# Mutating a nanobody against a mitogen-activated protein kinase

The target is a mitogen-activated protein kinase from Neocallimastigaceae.

Target sequence: MDIQKEFDNIISKTQGLQAIIVSDKDGVILIQSTNPAFSLNNIDSSLSTSFAVACDQIGKIGLSKNKSITTFYKYHQMIQFNYNPLIITFIADKNANTGYLLNIGNDFEKPLSAIANSIVNSENNNYNNKQ

Starting nanobody, numbered sequentially rather than by an antibody scheme: QVQLQESGGGLVQSGGSLRLSCAASRNLSDFLRMGWYRQAPGNQRELVASILIRGTTNYVDSVKGRFTISRDIAENTVYLQMNSLNPEDTAVYYCKGYIFSDDELYKYWGKGTQVTVSS

Modelled complex:
């Protein structure tokens, strides 16, 4: 099962999408896919940790769990999705279709399930730490 | 259950080399990420090197050019080749693995292996 290839394919088929990064709440990168022409220097763990803190604080409003946060920069936009325990980060061109990117990100259960299904757990349940 | 077992630690002279091994009790392709961490007395445990499922590696600056993380999928073993060792590399070295399954992220630690670099 080639999970990296699936994310590479999403990038190639989505106009303006430059990177998909999958991390945990501590900023540990688990999967990274980038458009070859896009240079991504030093993805800082603070991106993921700041999103996790923001989701926790925004959740206190009582509108249910925060699903995503979109940030706009001079030449890019960034969309982060809460798929606890994972954080999925899209980096895209400023002019990329934000609504389309949100639709892709909000339906990311299939790509994540593909990761989960590739792992055969012979003991049916996990025995170490937060299992 | 998942177990990680380190070996290959020991006493070595400054400028010397060691190769650490981390044997996993399951297929290495089940881990999205594996890494080596170290903890010197009185310090926090710190990342040394990591390798993602597709082979992308990363190193902290203090070991770049001296340490190499690699793996042998057939032997379910991850390695840390440590060259040009100095006394500041003295620590307990730990293997860590990340598995994502059933919408949960599982993190497994080995028990550690001591590396001592004498001047």
């Amino acid at each position: 099962m080639d999970i990296q290839k699936e994310f590479d394919n999403i990038i190639s088929k989505t106009q303006g999408l430059q990177a998909i990064i999958v991390s945990d709440k501590d900023g540990v990168i688990l999967i990274q896919s980038t458009n070859p022409a896009f240079s991504l220097n030093n993805i800082d763990s603070s991106l993921s940790t700041s999103f996790a803190v923001a989701c926790d604080q925004i959740g206190k409003i009582g509108l249910s769990k925060n699903k995503s946060i979109t940030t706009f920069y001079k030449y890019h936009q960034m969309i982060q999705f809460n798929y606890n325990p994972l954080i999925i980060t899209f980096i895209a061109d400023k002019n990329a279709n934000t609504g389309y990117l949100l639709n892709i990100g909000n339906d990311f259960e299939k790509p994540l399930s593909a990761i989960a299904n590739s792992i055969v757990n012979s003991e049916n349940n996990n025995y170490n730490n937060k299992q | 259950q998942v177990q990680l077992q380190e070996s290959g630690g020991g006493l070595v002279q400054s400028g010397g080399s060691l190769r650490l091994s981390c044997a996993a009790s399951r297929n290495l392709s089940d881990f999205l990420r594996m890494g080596w961490y170290r903890q010197a007395p009185g310090n926090q445990r710190e990342l040394v090197a990591s390798i993602l499922i597709r082979g992308t590696t990363n190193y902290v600056d203090s070991v770049k050019g001296r340490f190499t993380i690699s793996r042998d999928i057939a032997e379910n073993t991850v390695y840390l080749q440590m060259n040009s060792l100095n006394p500041e590399d003295t620590a307990v070295y730990y293997c860590k693995g990340y598995i994502f399954s059933d919408d949960e992220l599982y993190k497994y630690w080995g028990k550690g292996t001591q590396v001592t670099v004498s001047s």

All structures and effects on binding here are computed, not measured, and may be mistaken.

Round 1. The Phe100Tyr and Ser101Ala variant outperforms the starting design, our first reference, in predicted binding. Both mutations lie in the binder's CDR3 loop. Phe100 rests against target Pro85, Leu86, Leu112 and Ile115; tyrosine keeps the aromatic ring, adds a hydroxyl and in this model meets all of them but Leu112. Binder position 101 loses its hydroxyl and trades a faint contact with target Ala116 for one with Tyr127. The nanobody also shifts, so that its Arg26 forms a salt bridge with target Glu123 and its Leu52 reaches target Leu30. The gain could come from either mutation or their combined effect on the pose. Both are carried into the new reference.

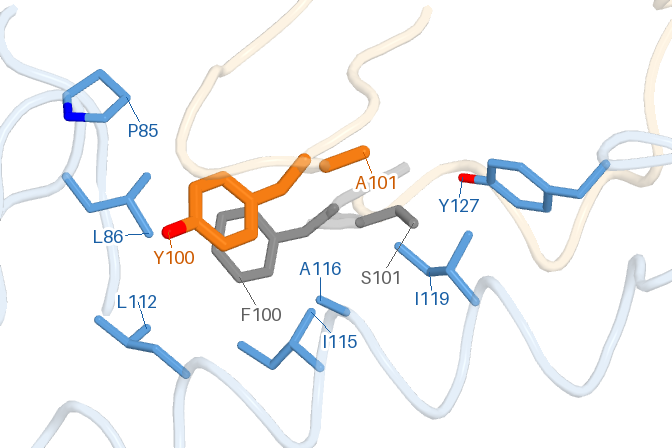
Phe100Tyr and Ser101Ala near target Pro85, Leu86, Leu112, Ile115, Ala116 and Tyr127, with old side chains in gray, new ones in orange and target residues in blue. Only one of the repeated predictions is pictured each time, with dashes for its possible hydrogen bonds; the discussion ignores those that don't recur across predictions.

Round 2. What Asp103Gly does to modelled binding, relative to the reference, is improve it. This CDR3 position only grazes target Asn84 and Pro85, before and after, so the contacts do not explain the gain. Glycine removes a negative charge and permits backbone angles that other residues disfavor, and either change might help the loop settle. Gly103 joins Tyr100 and Ala101 in the reference.

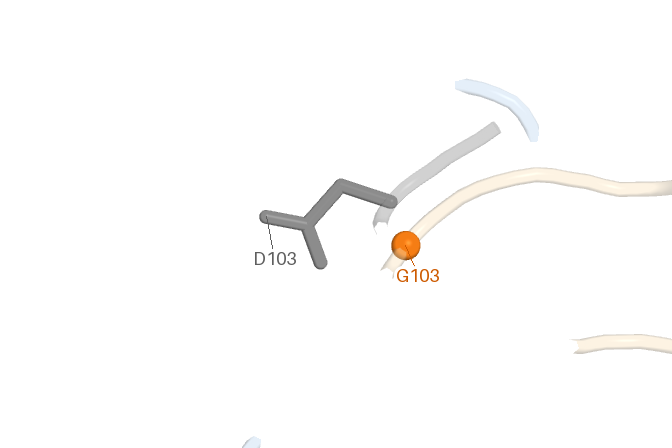
Asp103Gly, with no target residue near enough to be drawn.

Round 3. The Leu32Gly variant is expected to bind the target far less tightly than the reference. Binder Leu32, in CDR1, nestles against target Leu30 and Ile31, a meeting of hydrophobic side chains that shields them from water. With glycine there, the nanobody can no longer be placed reliably on the target. We therefore have no new contacts to inspect, but removing the side chain probably empties an important part of the interface. Leu32 stays.

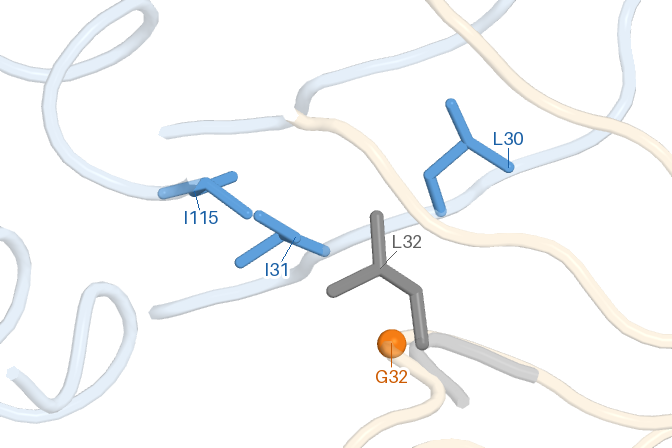
Leu32Gly beside target Leu30, Ile31 and Ile115.

Round 4. Together, Arg54Asn and Tyr100Lys are predicted to leave this binder much less able to bind the target. In CDR2, Arg54 lies against target Gln4 and forms a salt bridge with Asp8. Asparagine keeps the Gln4 contact, loses the bridge and hydrogen-bonds to the backbone of target Gln32 as the pose shifts. Binder Tyr100, which in the current reference covers target Pro85, Leu86, Leu112 and Ile115, gives way to a lysine that meets only Leu86. A flexible, charged chain is a plausible misfit for that nonpolar patch, although this round cannot separate the two mutations. Neither is kept.

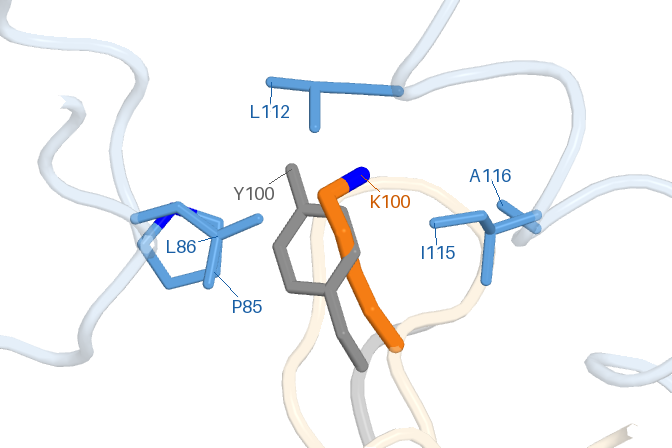
Tyr100Lys with target Pro85, Leu86, Leu112, Ile115 and Ala116.

Round 5. As a variant of the reference, Tyr100Ile with Ala101Phe is computed to be a far weaker binder of the target. Isoleucine is hydrophobic, yet it too retains only target Leu86 from the patch that the tyrosine spans. Next door, Phe101 presses against target Ile119 and Val120, where alanine merely brushes Ala116 and Ile119. One reading is that position 100 needs the reach of a ring and that new contacts at 101 cannot compensate; another is that the bulky phenylalanine itself disturbs CDR3. The pair is dropped.

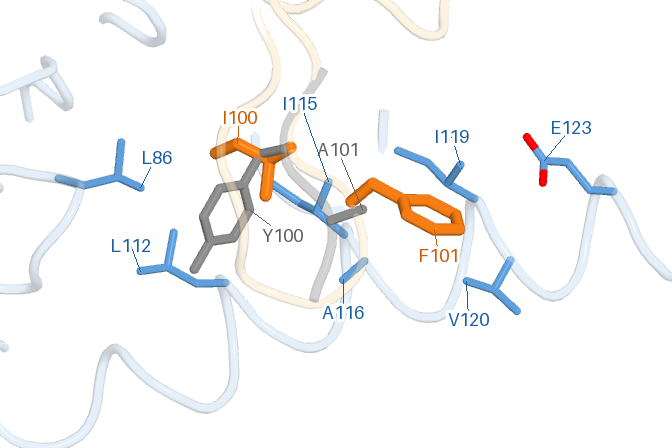
Tyr100Ile and Ala101Phe among target Leu86, Leu112, Ile115, Ala116, Ile119 and Val120.

Round 6. With Leu32Glu and Asp102Gly, predicted binding goes down sharply. In the reference, binder Leu32 sits against target Leu30 and Ile31, while Asp102 in CDR3 makes only glancing contact with target Ala116 and Val120. The variant yields no trustworthy arrangement of the complex. Glutamate is the natural suspect, since burying a carboxylate among hydrocarbon side chains is costly and round 3 shows this position to be sensitive, but Gly102 may contribute as well. The reference is unchanged.

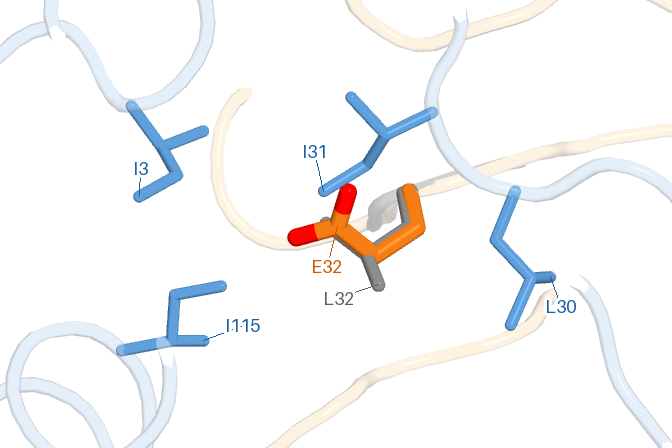
Leu32Glu, with the variant laid onto the earlier design's pose, near target Ile3, Leu30, Ile31 and Ile115.

Round 7. The Leu105Gly variant underperforms the reference by a wide margin in modelled binding. Leu105, in the binder's CDR3, fits against target Asp24, Leu30 and Pro85, and without its side chain the bound position becomes uncertain. Notice that target Leu30 is also a partner of binder Leu32, and target Pro85 a partner of binder Tyr100. Leu105 seems to join those areas into a continuous surface, in which glycine would leave a gap. The leucine is retained.

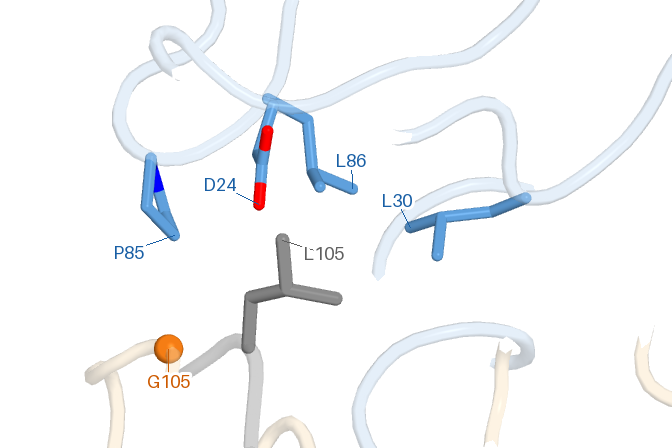
Leu105Gly with target Asp24, Leu30, Pro85 and Leu86.

Round 8. What Ala101Asn does to predicted binding is essentially nothing. The binder's alanine lightly touches target Ala116 and Ile119, and the longer asparagine makes firmer contact with Ile119. More contact need not mean a better design: here the cost of bringing a polar amide up to a hydrophobic helix face may cancel the benefit of the closer fit. The reference keeps Ala101.

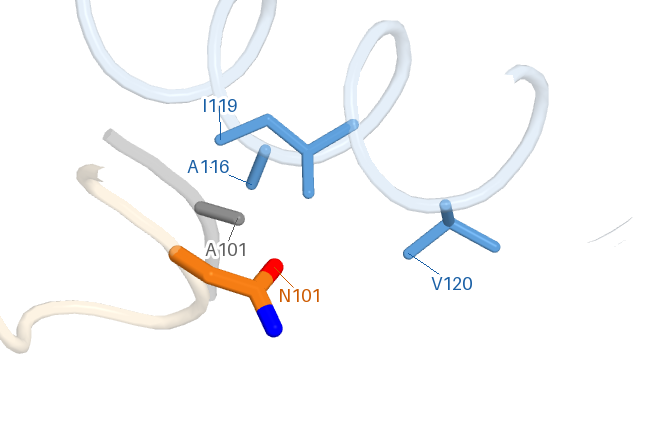
Ala101Asn next to target Ala116, Ile119 and Val120.

Round 9. The Asn58Ser variant should, by prediction, bind the target about as well as the reference. Neither asparagine nor serine at this CDR2 position has a lasting contact with the target. The pose does move, but a neutral result is reasonable when one small polar residue replaces another outside the contact surface. The mutation is not carried forward.

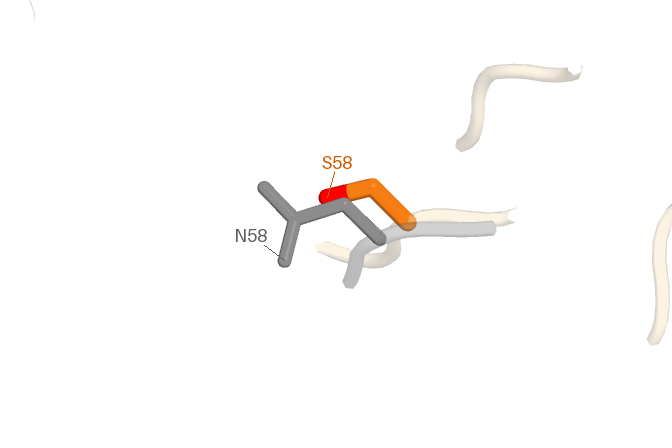
Asn58Ser, with no target residue within drawing distance.

Round 10. The Arg33Tyr mutation is expected to leave this binder less able to bind the target. Arg33, in CDR1, lies along target Val28 and Leu30 and hydrogen-bonds to the backbone of target Ile29. Tyrosine preserves the contacts with Val28 and Leu30 but loses that bond. A new hydrogen bond elsewhere, from binder Tyr98 to target Asp24, apparently does not make up the difference. Arginine seems to do double duty, offering a nonpolar stem for packing and a polar tip for the target's backbone, and it remains in the reference.

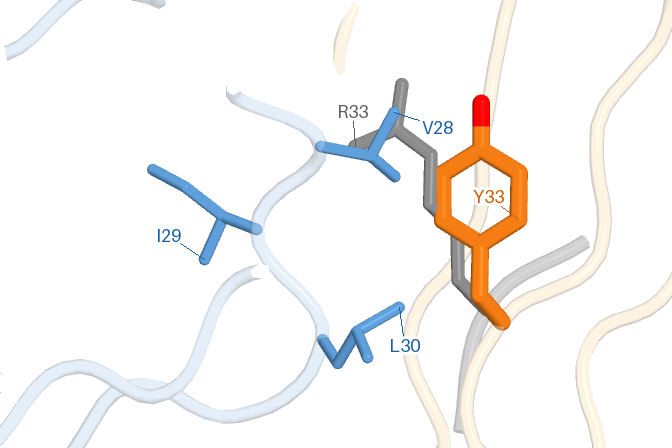
Arg33Tyr against target Val28, Ile29 and Leu30.

Round 11. As a variant of the reference, Arg33Lys is a much weaker binder in the prediction. The modelled complex is too uncertain to show whether anything survives of the contacts with target Val28, Ile29 and Leu30. Lysine keeps the positive charge, so charge alone is not enough here. Taken with round 10, this suggests that the reach and hydrogen-bonding geometry of arginine's flat guanidinium group matter, however conservative the swap looks on paper. Arg33 stays.

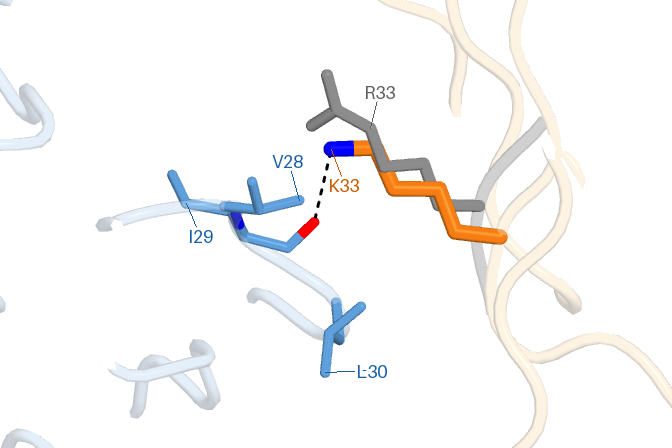
Arg33Lys alongside target Val28, Ile29 and Leu30.

Round 12. With Leu105His, computed binding falls steeply. The binder's leucine contacts target Asp24, Leu30 and Pro85, whereas the histidine variant finds no dependable placement. One might imagine histidine pairing with the aspartate, but its flat, polar ring probably fits the neighboring leucine and proline poorly. Glycine and histidine together suggest that this site calls for both bulk and nonpolar character. The mutation is discarded.

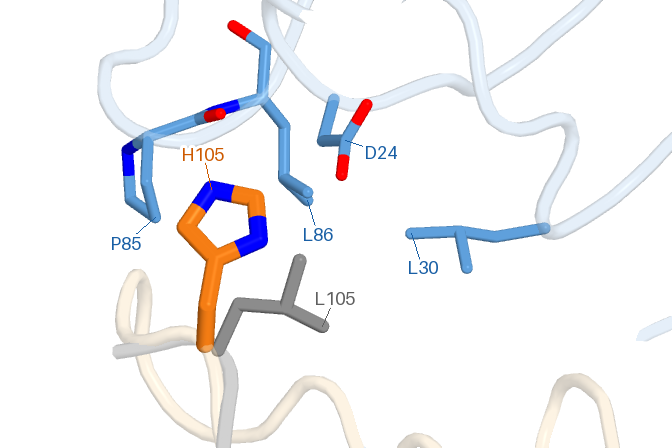
Leu105His, with the variant superimposed on the earlier design's pose, near target Asp24, Leu30, Pro85 and Leu86.

Round 13. The Leu32Phe variant's predicted binding falls far short of the reference's. The fit of binder Leu32 against target Leu30 and Ile31 is replaced by a complex with no well-defined geometry. Phenylalanine is thoroughly hydrophobic, so polarity is an unlikely explanation this time. More probably, its larger, rigid ring cannot occupy a space that suits a branched aliphatic chain. The reference holds on to leucine.

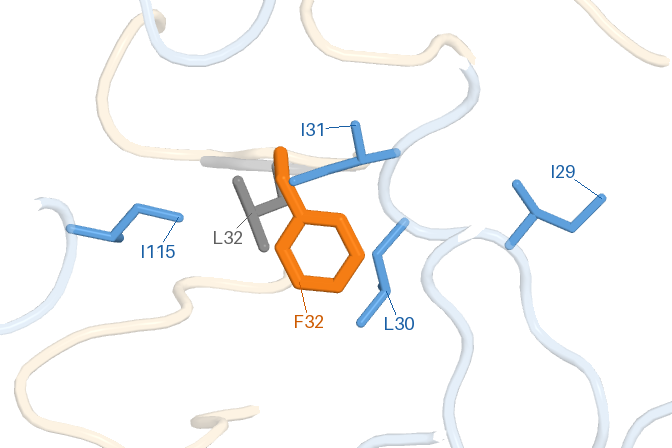
Leu32Phe, with the variant overlaid on the earlier design's pose, beside target Ile29, Leu30, Ile31 and Ile115.

Round 14. What Ala101Pro and Gly103Asp do to modelled binding is reduce it greatly. In the reference, Ala101 only skims target Ala116 and Ile119, and Gly103 only skims target Asn84 and Pro85, yet the variant cannot be positioned with any assurance. Such light contacts hardly account for so large a loss. Asp103 undoes the favorable change of round 2, while proline restricts the backbone right beside binder Tyr100 and could distort CDR3. Their shares are unknown, and neither is adopted.

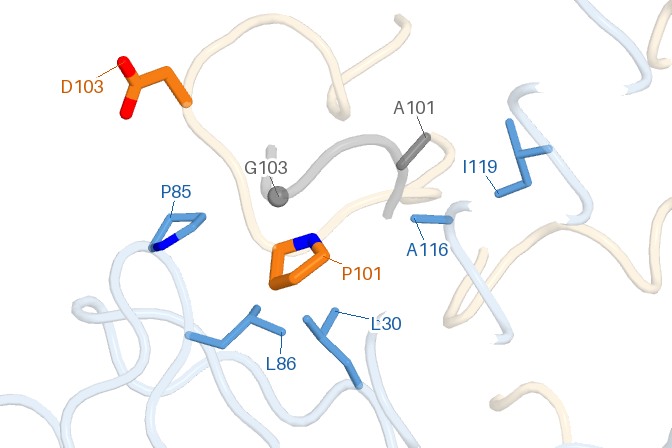
Ala101Pro and Gly103Asp, with the variant laid onto the earlier design's pose, near target Leu30, Pro85, Leu86, Ala116 and Ile119.

Round 15. The Ala101Ser and Asp102Glu variant is expected to bind the target about as tightly as the reference. The nanobody repositions, and marginal contacts become closer ones, with its Ser101 against target Ile119 and its Glu102 against target Val120. As in round 8, bringing polar side chains closer to this nonpolar helix face yields no evident benefit. Restoring serine also hints that Ala101 is not essential, though the accompanying glutamate prevents a clean test. The reference stands.

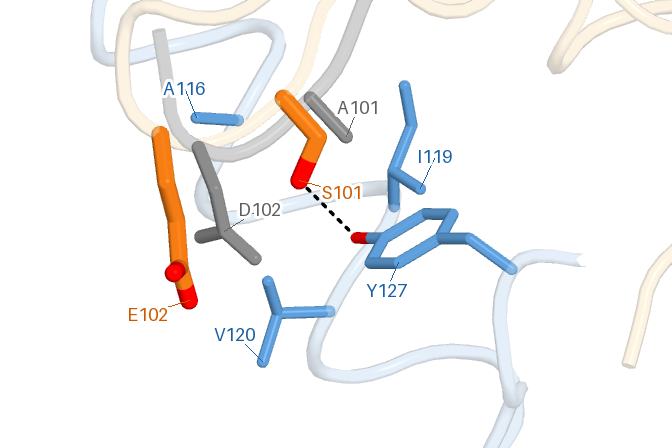
Ala101Ser and Asp102Glu with target Ala116, Ile119, Val120 and Tyr127.

Round 16. The Arg54Gly mutation is predicted to leave this binder better able to bind the target. Arginine leans on target Gln4 and forms a salt bridge with target Asp8, while glycine retains only a faint touch of Gln4, so the contacts at this position do not explain the improvement. Exposed salt bridges often contribute little, because both charges are already well solvated and a long side chain must give up motion to form one. Glycine may also let CDR2 relax. Gly54 enters the reference, and the result suggests that losing this bridge is not the main trouble in round 4.

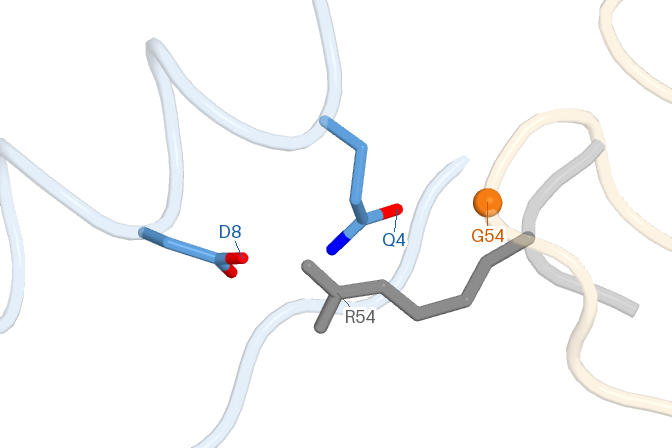
Arg54Gly near target Gln4 and Asp8.

Round 17. As a variant of the new reference, Leu32Trp is modelled as a far weaker binder of the target. Binder Leu32 now contacts target Ile115 as well as Leu30 and Ile31; tryptophan leaves all of them and meets target Pro111 in a shifted pose. The effect extends to CDR3, where Ile99 and Ala101 lose target Ile119 and Tyr100 loses target Ile115. The likely lesson is that an oversized side chain can displace the nanobody and cost contacts in another loop. Tryptophan is rejected.

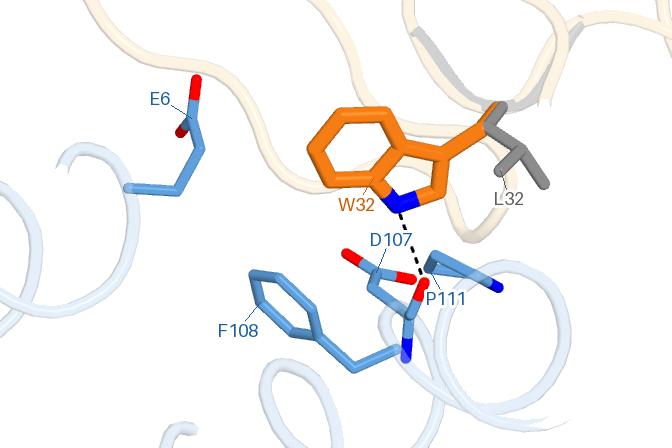
Leu32Trp, with the old binder laid onto the new pose, near target Glu6, Asp107, Phe108 and Pro111.

Round 18. With Leu32Val, predicted binding goes down. Valine still meets target Leu30 and Ile31 but no longer reaches Ile115, and binder Arg26 loses its contact with target Glu123. The decline is milder than for the other replacements at position 32, presumably because valine shares leucine's branched, aliphatic character while being a carbon shorter. Leu32 is kept.

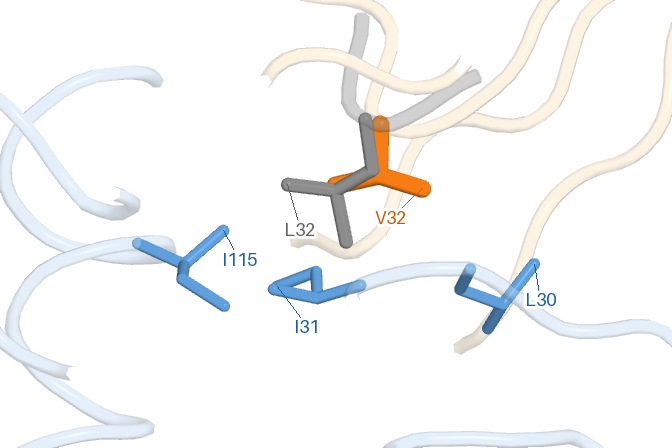
Leu32Val with target Leu30, Ile31 and Ile115.

The best design overall is the reference from round 16. It carries Arg54Gly, Phe100Tyr, Ser101Ala and Asp103Gly, is predicted to bind far better than the starting nanobody, and has an interface modelled with confidence.

Final sequence: QVQLQESGGGLVQSGGSLRLSCAASRNLSDFLRMGWYRQAPGNQRELVASILIGGTTNYVDSVKGRFTISRDIAENTVYLQMNSLNPEDTAVYYCKGYIYADGELYKYWGKGTQVTVSS

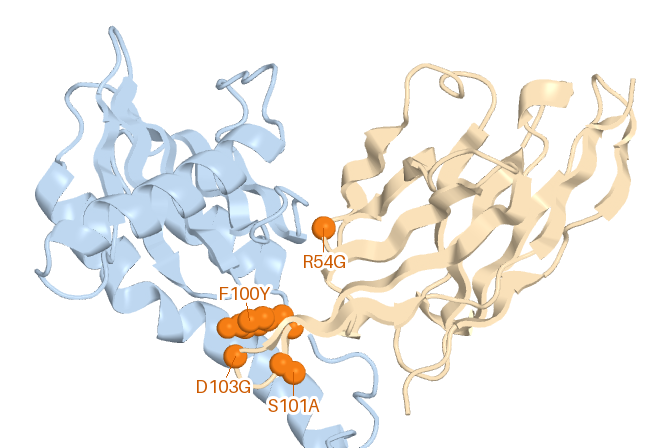
The whole final complex, with the target in pale blue, the binder in pale orange and the side chains that differ from the start as orange spheres.

The predictions favor a binder that closely covers the hydrophobic surface around target Leu30, Leu86 and Ile115, with binder positions 32, 33, 100 and 105 appearing to carry the interface. They favor leucine at 32, sized to reach target Leu30, Ile31 and Ile115, and leucine at 105, against target Asp24 and Leu30. At 33 they favor arginine, which combines packing with a hydrogen bond to the backbone of target Ile29. At 100 they point to an aromatic ring across target Leu86, Leu112 and Ile115, though all the evidence there comes from paired mutations. Binder Leu52 and Tyr98 also surround target Leu30, and binder Lys107 forms a salt bridge with target Asp24, but these positions are untested.

Toward the edges, the predictions favor glycine over the original charged residues at binder positions 54 and 103, and tolerate modest polar substitutions at 58, 101 and 102. They caution against proline or phenylalanine at 101 and lysine or isoleucine at 100, each seen only with a second mutation. Most clearly, they disfavor replacing Arg33, even with lysine, stripping away either central leucine or making it polar, and putting a shorter or bulkier side chain at position 32.